The target was a DUF5666 domain-containing protein from Bacteria candidate phyla.

Target sequence: MTNTDKWEKVEMAPTWDFEESSEMIGTFIITEDKVGPNESKMHTFDVEGSIFGVWGNTVLDDRLKQVQPGDKAKIVYVGLEKSEKSGREYKNFEVYRSKKIGKSDES

Starting nanobody, numbered sequentially along the chain: EVQLVESGGGQVETGGSLRLSCQASGSISRFSVMAWFRQRPGKEREFVATINIENGAQTYGSSVKGRFTISRDNAKSTVYLQMNSLKPEDTAVYYCYAGRYLVQSWGQGTQVTVSS

Here is the predicted structure of the unmutated complex.
């Protein structure tokens, strides 16, 4: 009896659940656009040796423009806010980039 | 899951060079990013370098910038890490990573040992 099928495990990175943990600290790797005008961007981070995806929105995408691949960043979910322009609710975030303050971790 | 196979590790003296290869079992154009990570003795795995597969943009960790170069050969489905001016601190297992959206693949790693 021979099994001719070859099965490979599909591995998926988790996405960061900001409702569970409102703060994520990680090294920014890449932003990925999906095909099509209505698809969210995916921001991928290394968090202490594990890969996590972060779903984008207009606010988060804009704030991450100041973060370059390889930078250590902190993303803090601050809650739902209401747009003055459209009146719609959106998830708001704060984004911080690591500053060098006299530490020798830089090579 | 696409299989990634690293090669090119070994022992080298301080100041030496090595080139690591990571061959994918399928076309690398299917990924958005390929990268090298490393795990030094007693430490967590850390970022080394990335290459954006779509546009070729390269990024490096601060400890290797200027000494390491990531590159690719689409025809061979391979990503390389050229490591120059090696230091004992570069001693680690080096892992190849490939990703697209949430799908990820990791190689099993190749040992690099830099002796004084």
């Amino acid at each position: 009896m021979t099994n001719t099928d070859k099965w490979e495990k599909v591995e998926m990175a988790p996405t960061w659940d900001f409702e569970e943990s409102s703060e994520m600290i990680g090294t920014f790797i890449i932003t990925e656009d999906k095909v099509g005008p209505n698809e969210s961007k995916m921001h991928t981070f290394d968090v202490e040796g594990s890969i996590f995806g972060v779903w984008g929105n207009t606010v988060l995408d804009d704030r991450l423009k100041q973060v370059q691949p390889g930078d250590k960043a902190k993303i803090v979910y601050v809650g739902l806010e209401k747009s003055e322009k459209s009146g719609r609710e959106y998830k708001n975030f704060e984004v911080y980039r690591s500053k060098k303050i006299g530490k020798s971790d830089e090579s | 899951e696409v299989q990634l196979v690293e090669s090119g590790g070994g022992q080298v003296e301080t100041g030496g060079s090595l080139r690591l290869s990571c061959q994918a079992s399928g076309s690398i154009s299917r990924f958005s990013v390929m990268a090298w990570f490393r795990q030094r003795p007693g430490k967590e795995r850390e970022f080394v370098a990335t290459i954006n597969i779509e546009n070729g943009a390269q990024t490096y960790g601060s400890s290797v910038k200027g000494r390491f170069t990531i590159s690719r050969d689409n025809a061979k489905s391979t990503v390389y890490l050229q490591m120059n001016s090696l230091k004992p601190e570069d001693t680690a297992v080096y892992y190849c990573y490939a990703g697209r959206y949430l799908v990820q693949s990791w190689g099993q790693g190749t040992q690099v040992t830099v002796s004084s």

All structures and binding effects described here were computed, not measured.

The first mutant, T59S/Y101Q, improved predicted binding. In CDR2, S59 kept threonine's contact with target P69 and added a hydrogen bond to its backbone. In CDR3, Q101 retained the backbone hydrogen bond to target E32 but rested against V35, where tyrosine had lain against E32 and K34. Binder Q104 also traded target A13 for I51. Either edit could have supplied the gain, and both entered the working design.

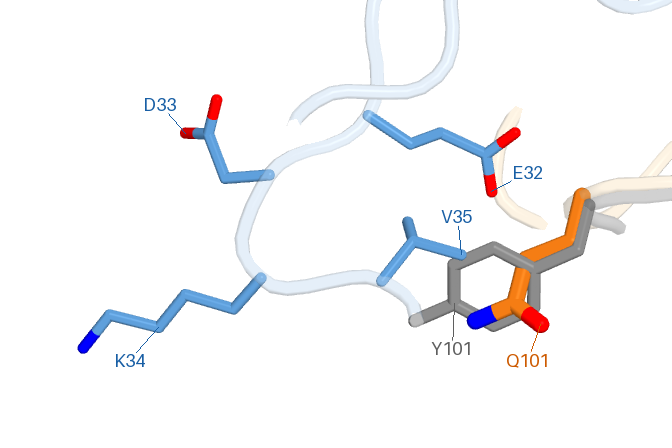
Y101Q beside target E32, D33, K34 and V35, with the old side chain in gray, the new one in orange and target residues in blue. The close-ups each come from a single predicted structure, whose polar contacts are dashed; a bond that most other predictions lack is treated as absent in the text.

V103I left predicted binding essentially unchanged. Both valine and isoleucine at this CDR3 position leaned on target M12, and the extra carbon found no new partner. V103 stayed.

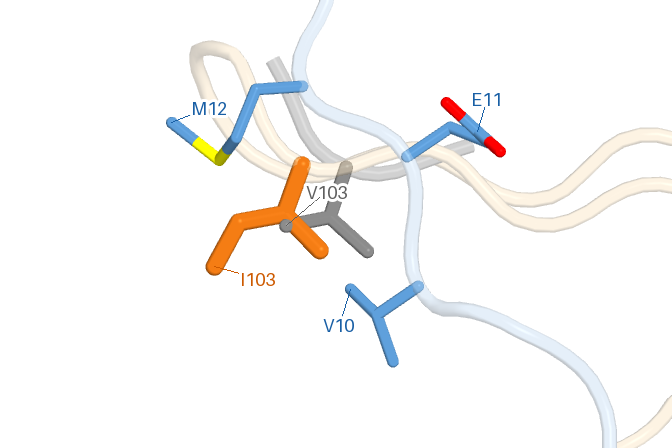
V103I near target V10, E11 and M12.

With R100N/L102E in CDR3, predicted affinity fell sharply, and the complex could not be modelled reliably. R100 had only grazed target E32, whereas L102 had nestled against target A13, T15 and M42, with a backbone hydrogen bond to A13. A carboxylate in that largely nonpolar site was a plausible cause, though the edits were not separated. Neither was kept.

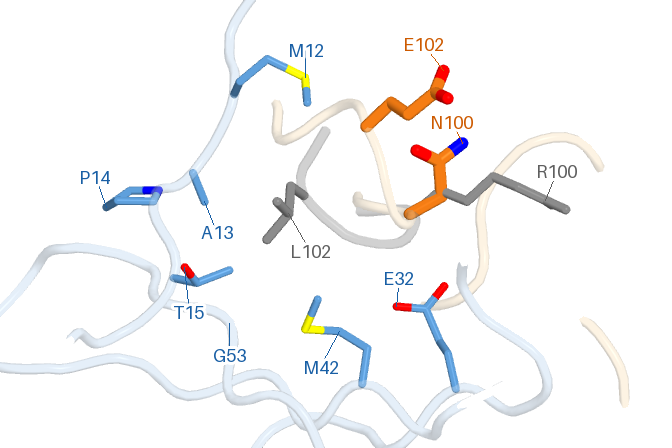
R100N/L102E superimposed on the working design, with target M12, A13, T15, E32 and M42.

Y97I, at the base of CDR3, was predicted to destabilize the complex severely and was dropped. Tyrosine had lain against target I51, but isoleucine merely brushed target I30, and the nanobody docked differently. A short, branched side chain apparently could not replace the ring's reach and flat surface.

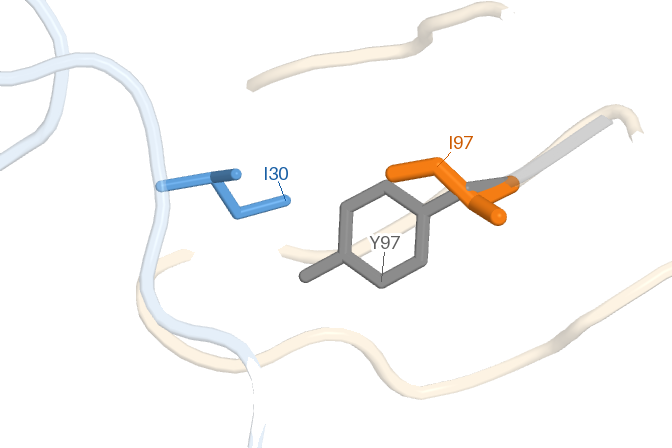
Y97I near target I30, with the previous binder superimposed on the mutant's pose.

Q101R made no appreciable difference to predicted affinity. Arginine preserved the contacts with target E32 and V35 and added hydrogen bonds to the backbone of target D33 and K34, while binder Q104 lost its packing against target E11. Extra bonds to a loop may have gained little over bonds to water. Q101 was retained.

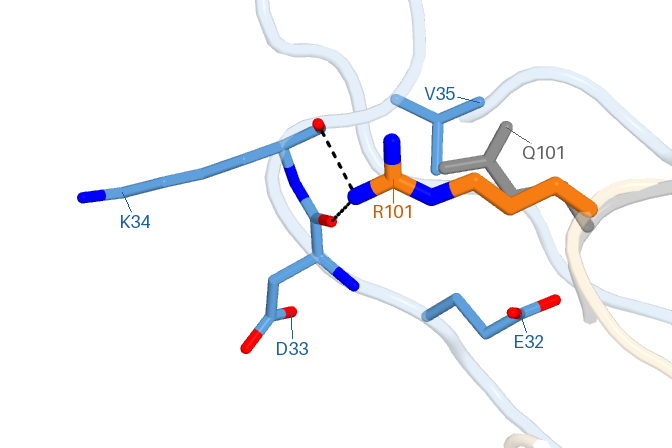
Q101R alongside target E32, D33, K34 and V35.

S59D/Y97W performed about as well as the working design in silico. Tryptophan reached target I29 as well as I51, but aspartate lost serine's hydrogen bond to the target P69 backbone. Binder Q104 regained target A13, while binder V33 and R45 lost packing against target I29 and G49, respectively. Gains and losses may have cancelled, and the pair was not adopted.

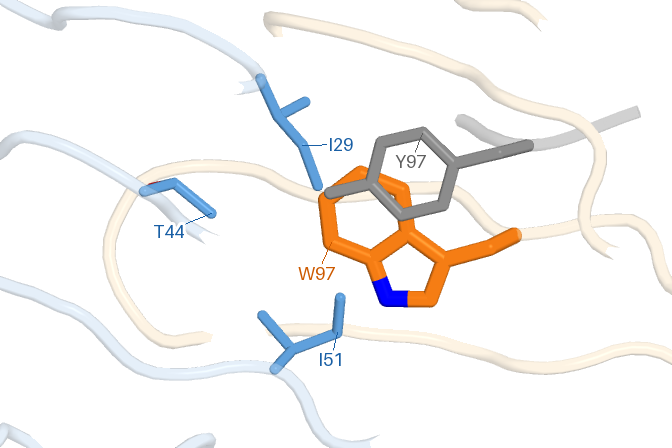
Y97W with target I29, T44 and I51.

L102F reduced predicted binding. Phenylalanine kept the backbone hydrogen bond to target A13 and the contact with M42, but exchanged leucine's packing against A13 and T15 for M12 and W55. The ring seemed to fit the site less well despite being hydrophobic, so leucine remained.

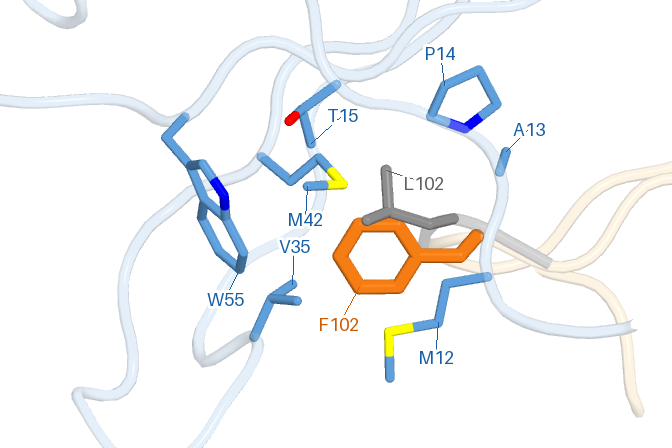
L102F among target M12, A13, T15, M42 and W55.

L102S underperformed in silico and was set aside. Serine touched only target M12, giving up leucine's contacts and the backbone bond to A13. The pose shifted, with binder V103 leaving target M12 and binder Q104 losing its backbone bond and packing with target E11. Leucine's nonpolar bulk probably held this whole stretch of CDR3 in place.

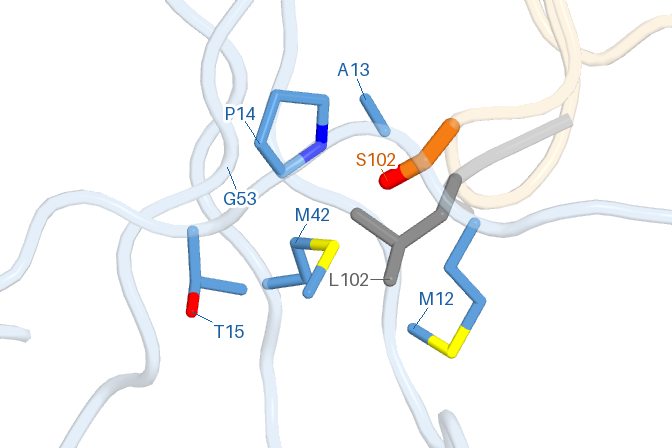
L102S near target M12, A13, T15 and M42.

For S32A/Y97L, predicted affinity dropped steeply. In CDR1, alanine still touched target E32 but lacked serine's hydroxyl to hydrogen-bond with it. L97 lost target I51 and found no lasting replacement. As the nanobody shifted, its L102 left target T15 and its Q104 came away from target E11. The result echoed Y97I, although the missing hydroxyl could also have mattered. Both edits were discarded.

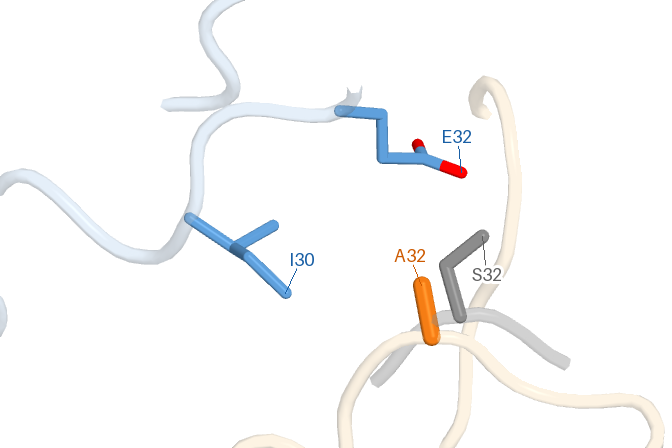
S32A beside target I30 and E32.

E54K/Y97W outperformed the working design in silico. Tryptophan again spanned target I29 and I51, a nonpolar strand surface suited to a broad ring. Binder F37 gained target I51 and binder Q104 regained target A13, while binder R45 lost its packing against target G49. Position 54 in CDR2 made no persistent contact as either residue, though lysine might have suited the acidic target at a distance. Since Y97W had given no net gain alongside S59D, the credit could not be assigned to one edit. Both were carried forward.

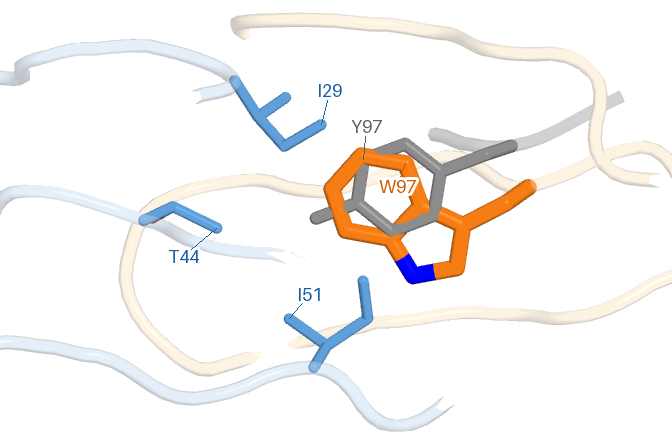
Y97W against target I29, T44 and I51.

W97L/Q101V was far inferior by the score, with no trustworthy docking arrangement, and was not kept. It removed the ring covering target I29 and I51 and put a β-branched residue where glutamine had met target E32 and V35. Earlier aliphatic edits at position 97 made the lost ring the likelier cause, without excluding an effect of valine.

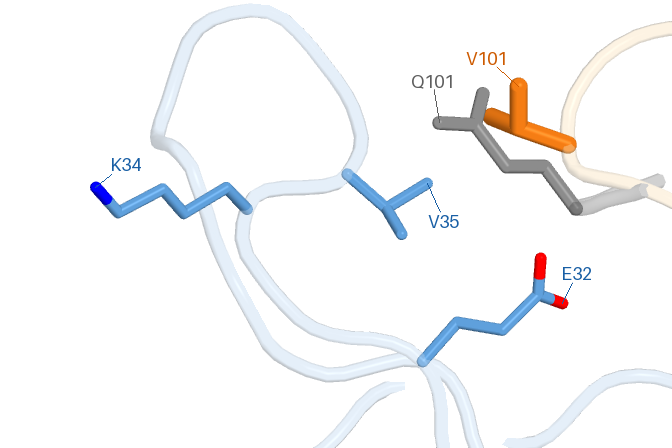
Q101V superimposed on the working design, near target E32, K34 and V35.

V33Y/L102D greatly reduced predicted binding and left the pose uncertain. V33 in CDR1 had sat against target I29 and I30, where tyrosine might have been too large. Aspartate placed a charge in leucine's site among target M12, A13, T15 and M42. Either could have disrupted the interface, and neither was adopted.

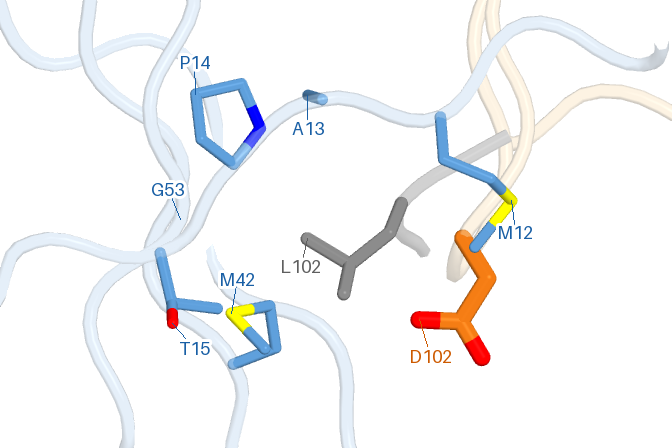
L102D superimposed on the working design, among target M12, A13, T15 and M42.

R100P/V103G underperformed by a wide margin in silico, and no dependable complex emerged. Arginine had made only a marginal contact with target E32, and valine had covered target M12. Proline restricts the backbone while glycine loosens it and offers no side chain, so the pair may have upset the shape of CDR3. The working design was left as it was.

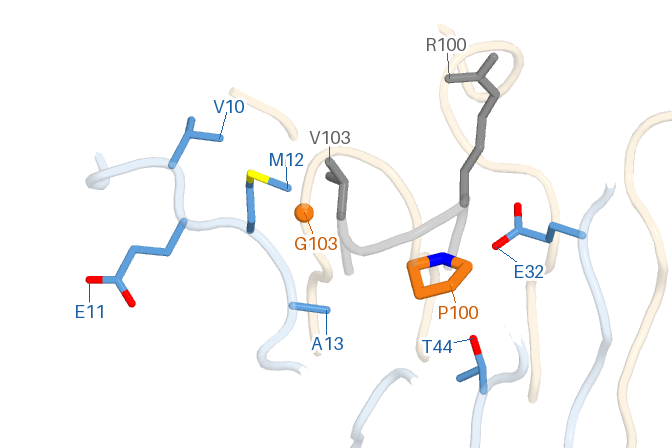
R100P/V103G with target E11, M12, A13 and E32.

Predicted binding was about the same with V103K. Lysine lay against target M12 as valine had, presumably using its methylene chain while its charge stayed in water. With no benefit evident, valine was retained.

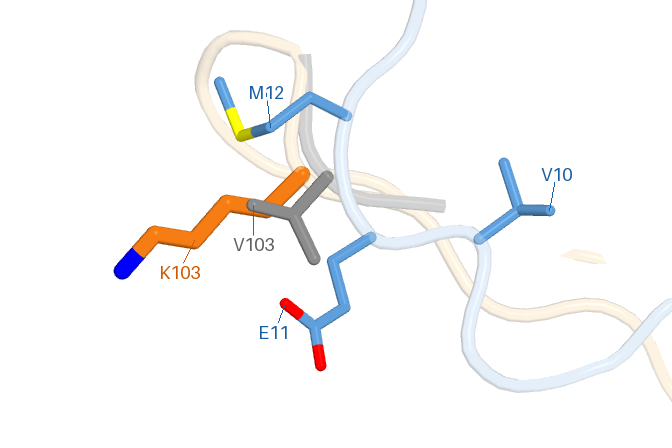
V103K beside target V10, E11 and M12.

V33E caused a large fall in predicted affinity and was rejected. Valine had rested on target I29 and I30, and with glutamate the nanobody could not be placed with confidence. Burying a charge against these isoleucines would probably be costly, especially on a surface already bearing acidic residues.

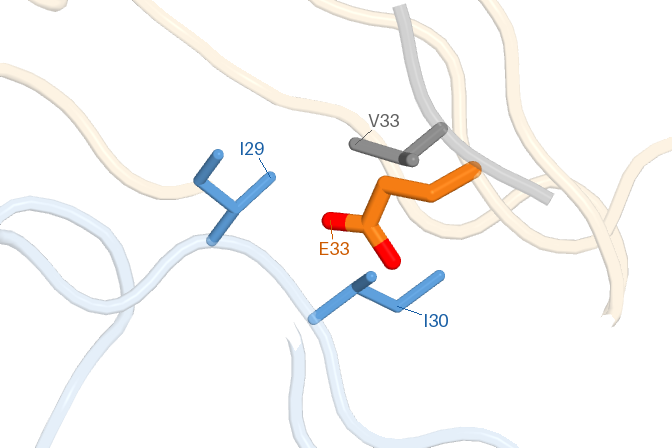
V33E near target I29 and I30.

G99Y was predicted to stabilize the complex. Glycine at this CDR3 position had made no consistent contact, whereas tyrosine both lay against target T44 and hydrogen-bonded to it, apparently filling unused space. The gain came even though binder S59 lost its hydrogen bond to target P69 and binder Q104 lost target A13. G99Y joined the working design.

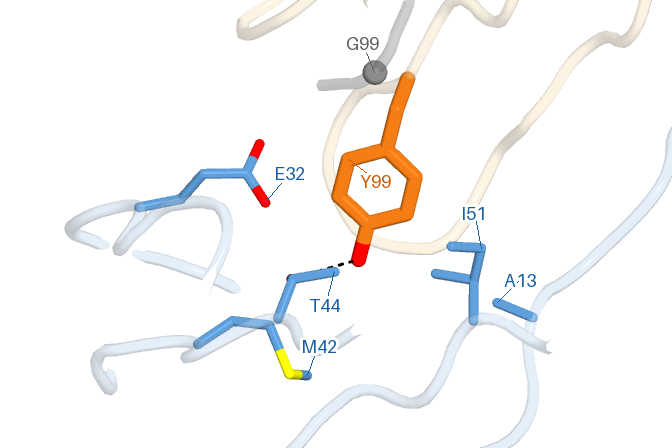
G99Y among target A13, E32, M42, T44 and I51.

L102W lowered predicted affinity drastically and was not kept. Tryptophan maintained the backbone bond to target A13 and touched target M12, V35, M42 and W55, but, like phenylalanine, gave up packing against A13 and T15. Binder framework E44 also came close to the like-charged target E48. The bulky ring may have strained the fit despite reaching new partners.

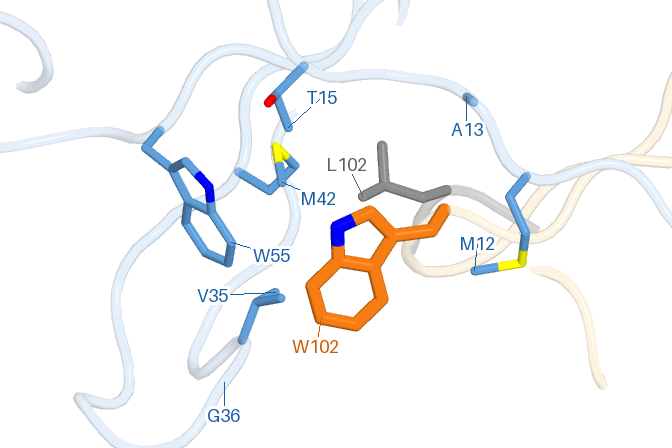
L102W among target M12, A13, T15, V35, M42 and W55.

The best design overall carried E54K/T59S/Y97W/G99Y/Y101Q. Its predicted binding was far better than that of the starting nanobody, and its interface was modelled with confidence.

Final sequence: EVQLVESGGGQVETGGSLRLSCQASGSISRFSVMAWFRQRPGKEREFVATINIKNGAQSYGSSVKGRFTISRDNAKSTVYLQMNSLKPEDTAVYYCWAYRQLVQSWGQGTQVTVSS

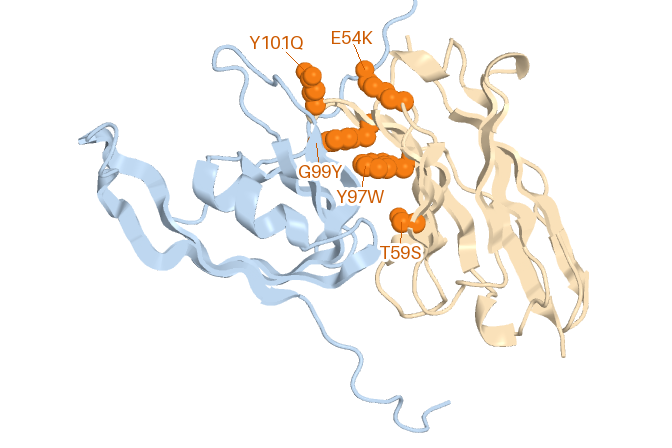
The whole final complex, with the target in pale blue, the binder in pale orange and side chains that differ from the start as orange spheres.

Taken together, the predictions favored a binder that covered the target's nonpolar strand surface and paired its CDR3 backbone with target E11 and A13, through binder Q104 and L102. They favored an aromatic ring at binder position 97 over target I51, with tryptophan also reaching I29, and tyrosine at 99 against target T44. Leucine was the best residue tried at 102, against target A13, T15 and M42, and valine suited position 33 over target I29 and I30. Binder S32 and the backbone of Q101 hydrogen-bonded to target E32. Framework F37, R45 and F47 met target D46 and I51, G49, and T27 and G70, respectively, but were never varied.

There was latitude at binder 101 for glutamine or arginine and at 103 for valine, isoleucine or lysine, and the hydrogen bond from S59 appeared dispensable. The predictions argued against aliphatic residues at 97, aromatic or small polar residues at 102, and glutamate at 33. On the evidence of paired edits only, they also disfavored acids at 102 and proline at 100 combined with glycine at 103.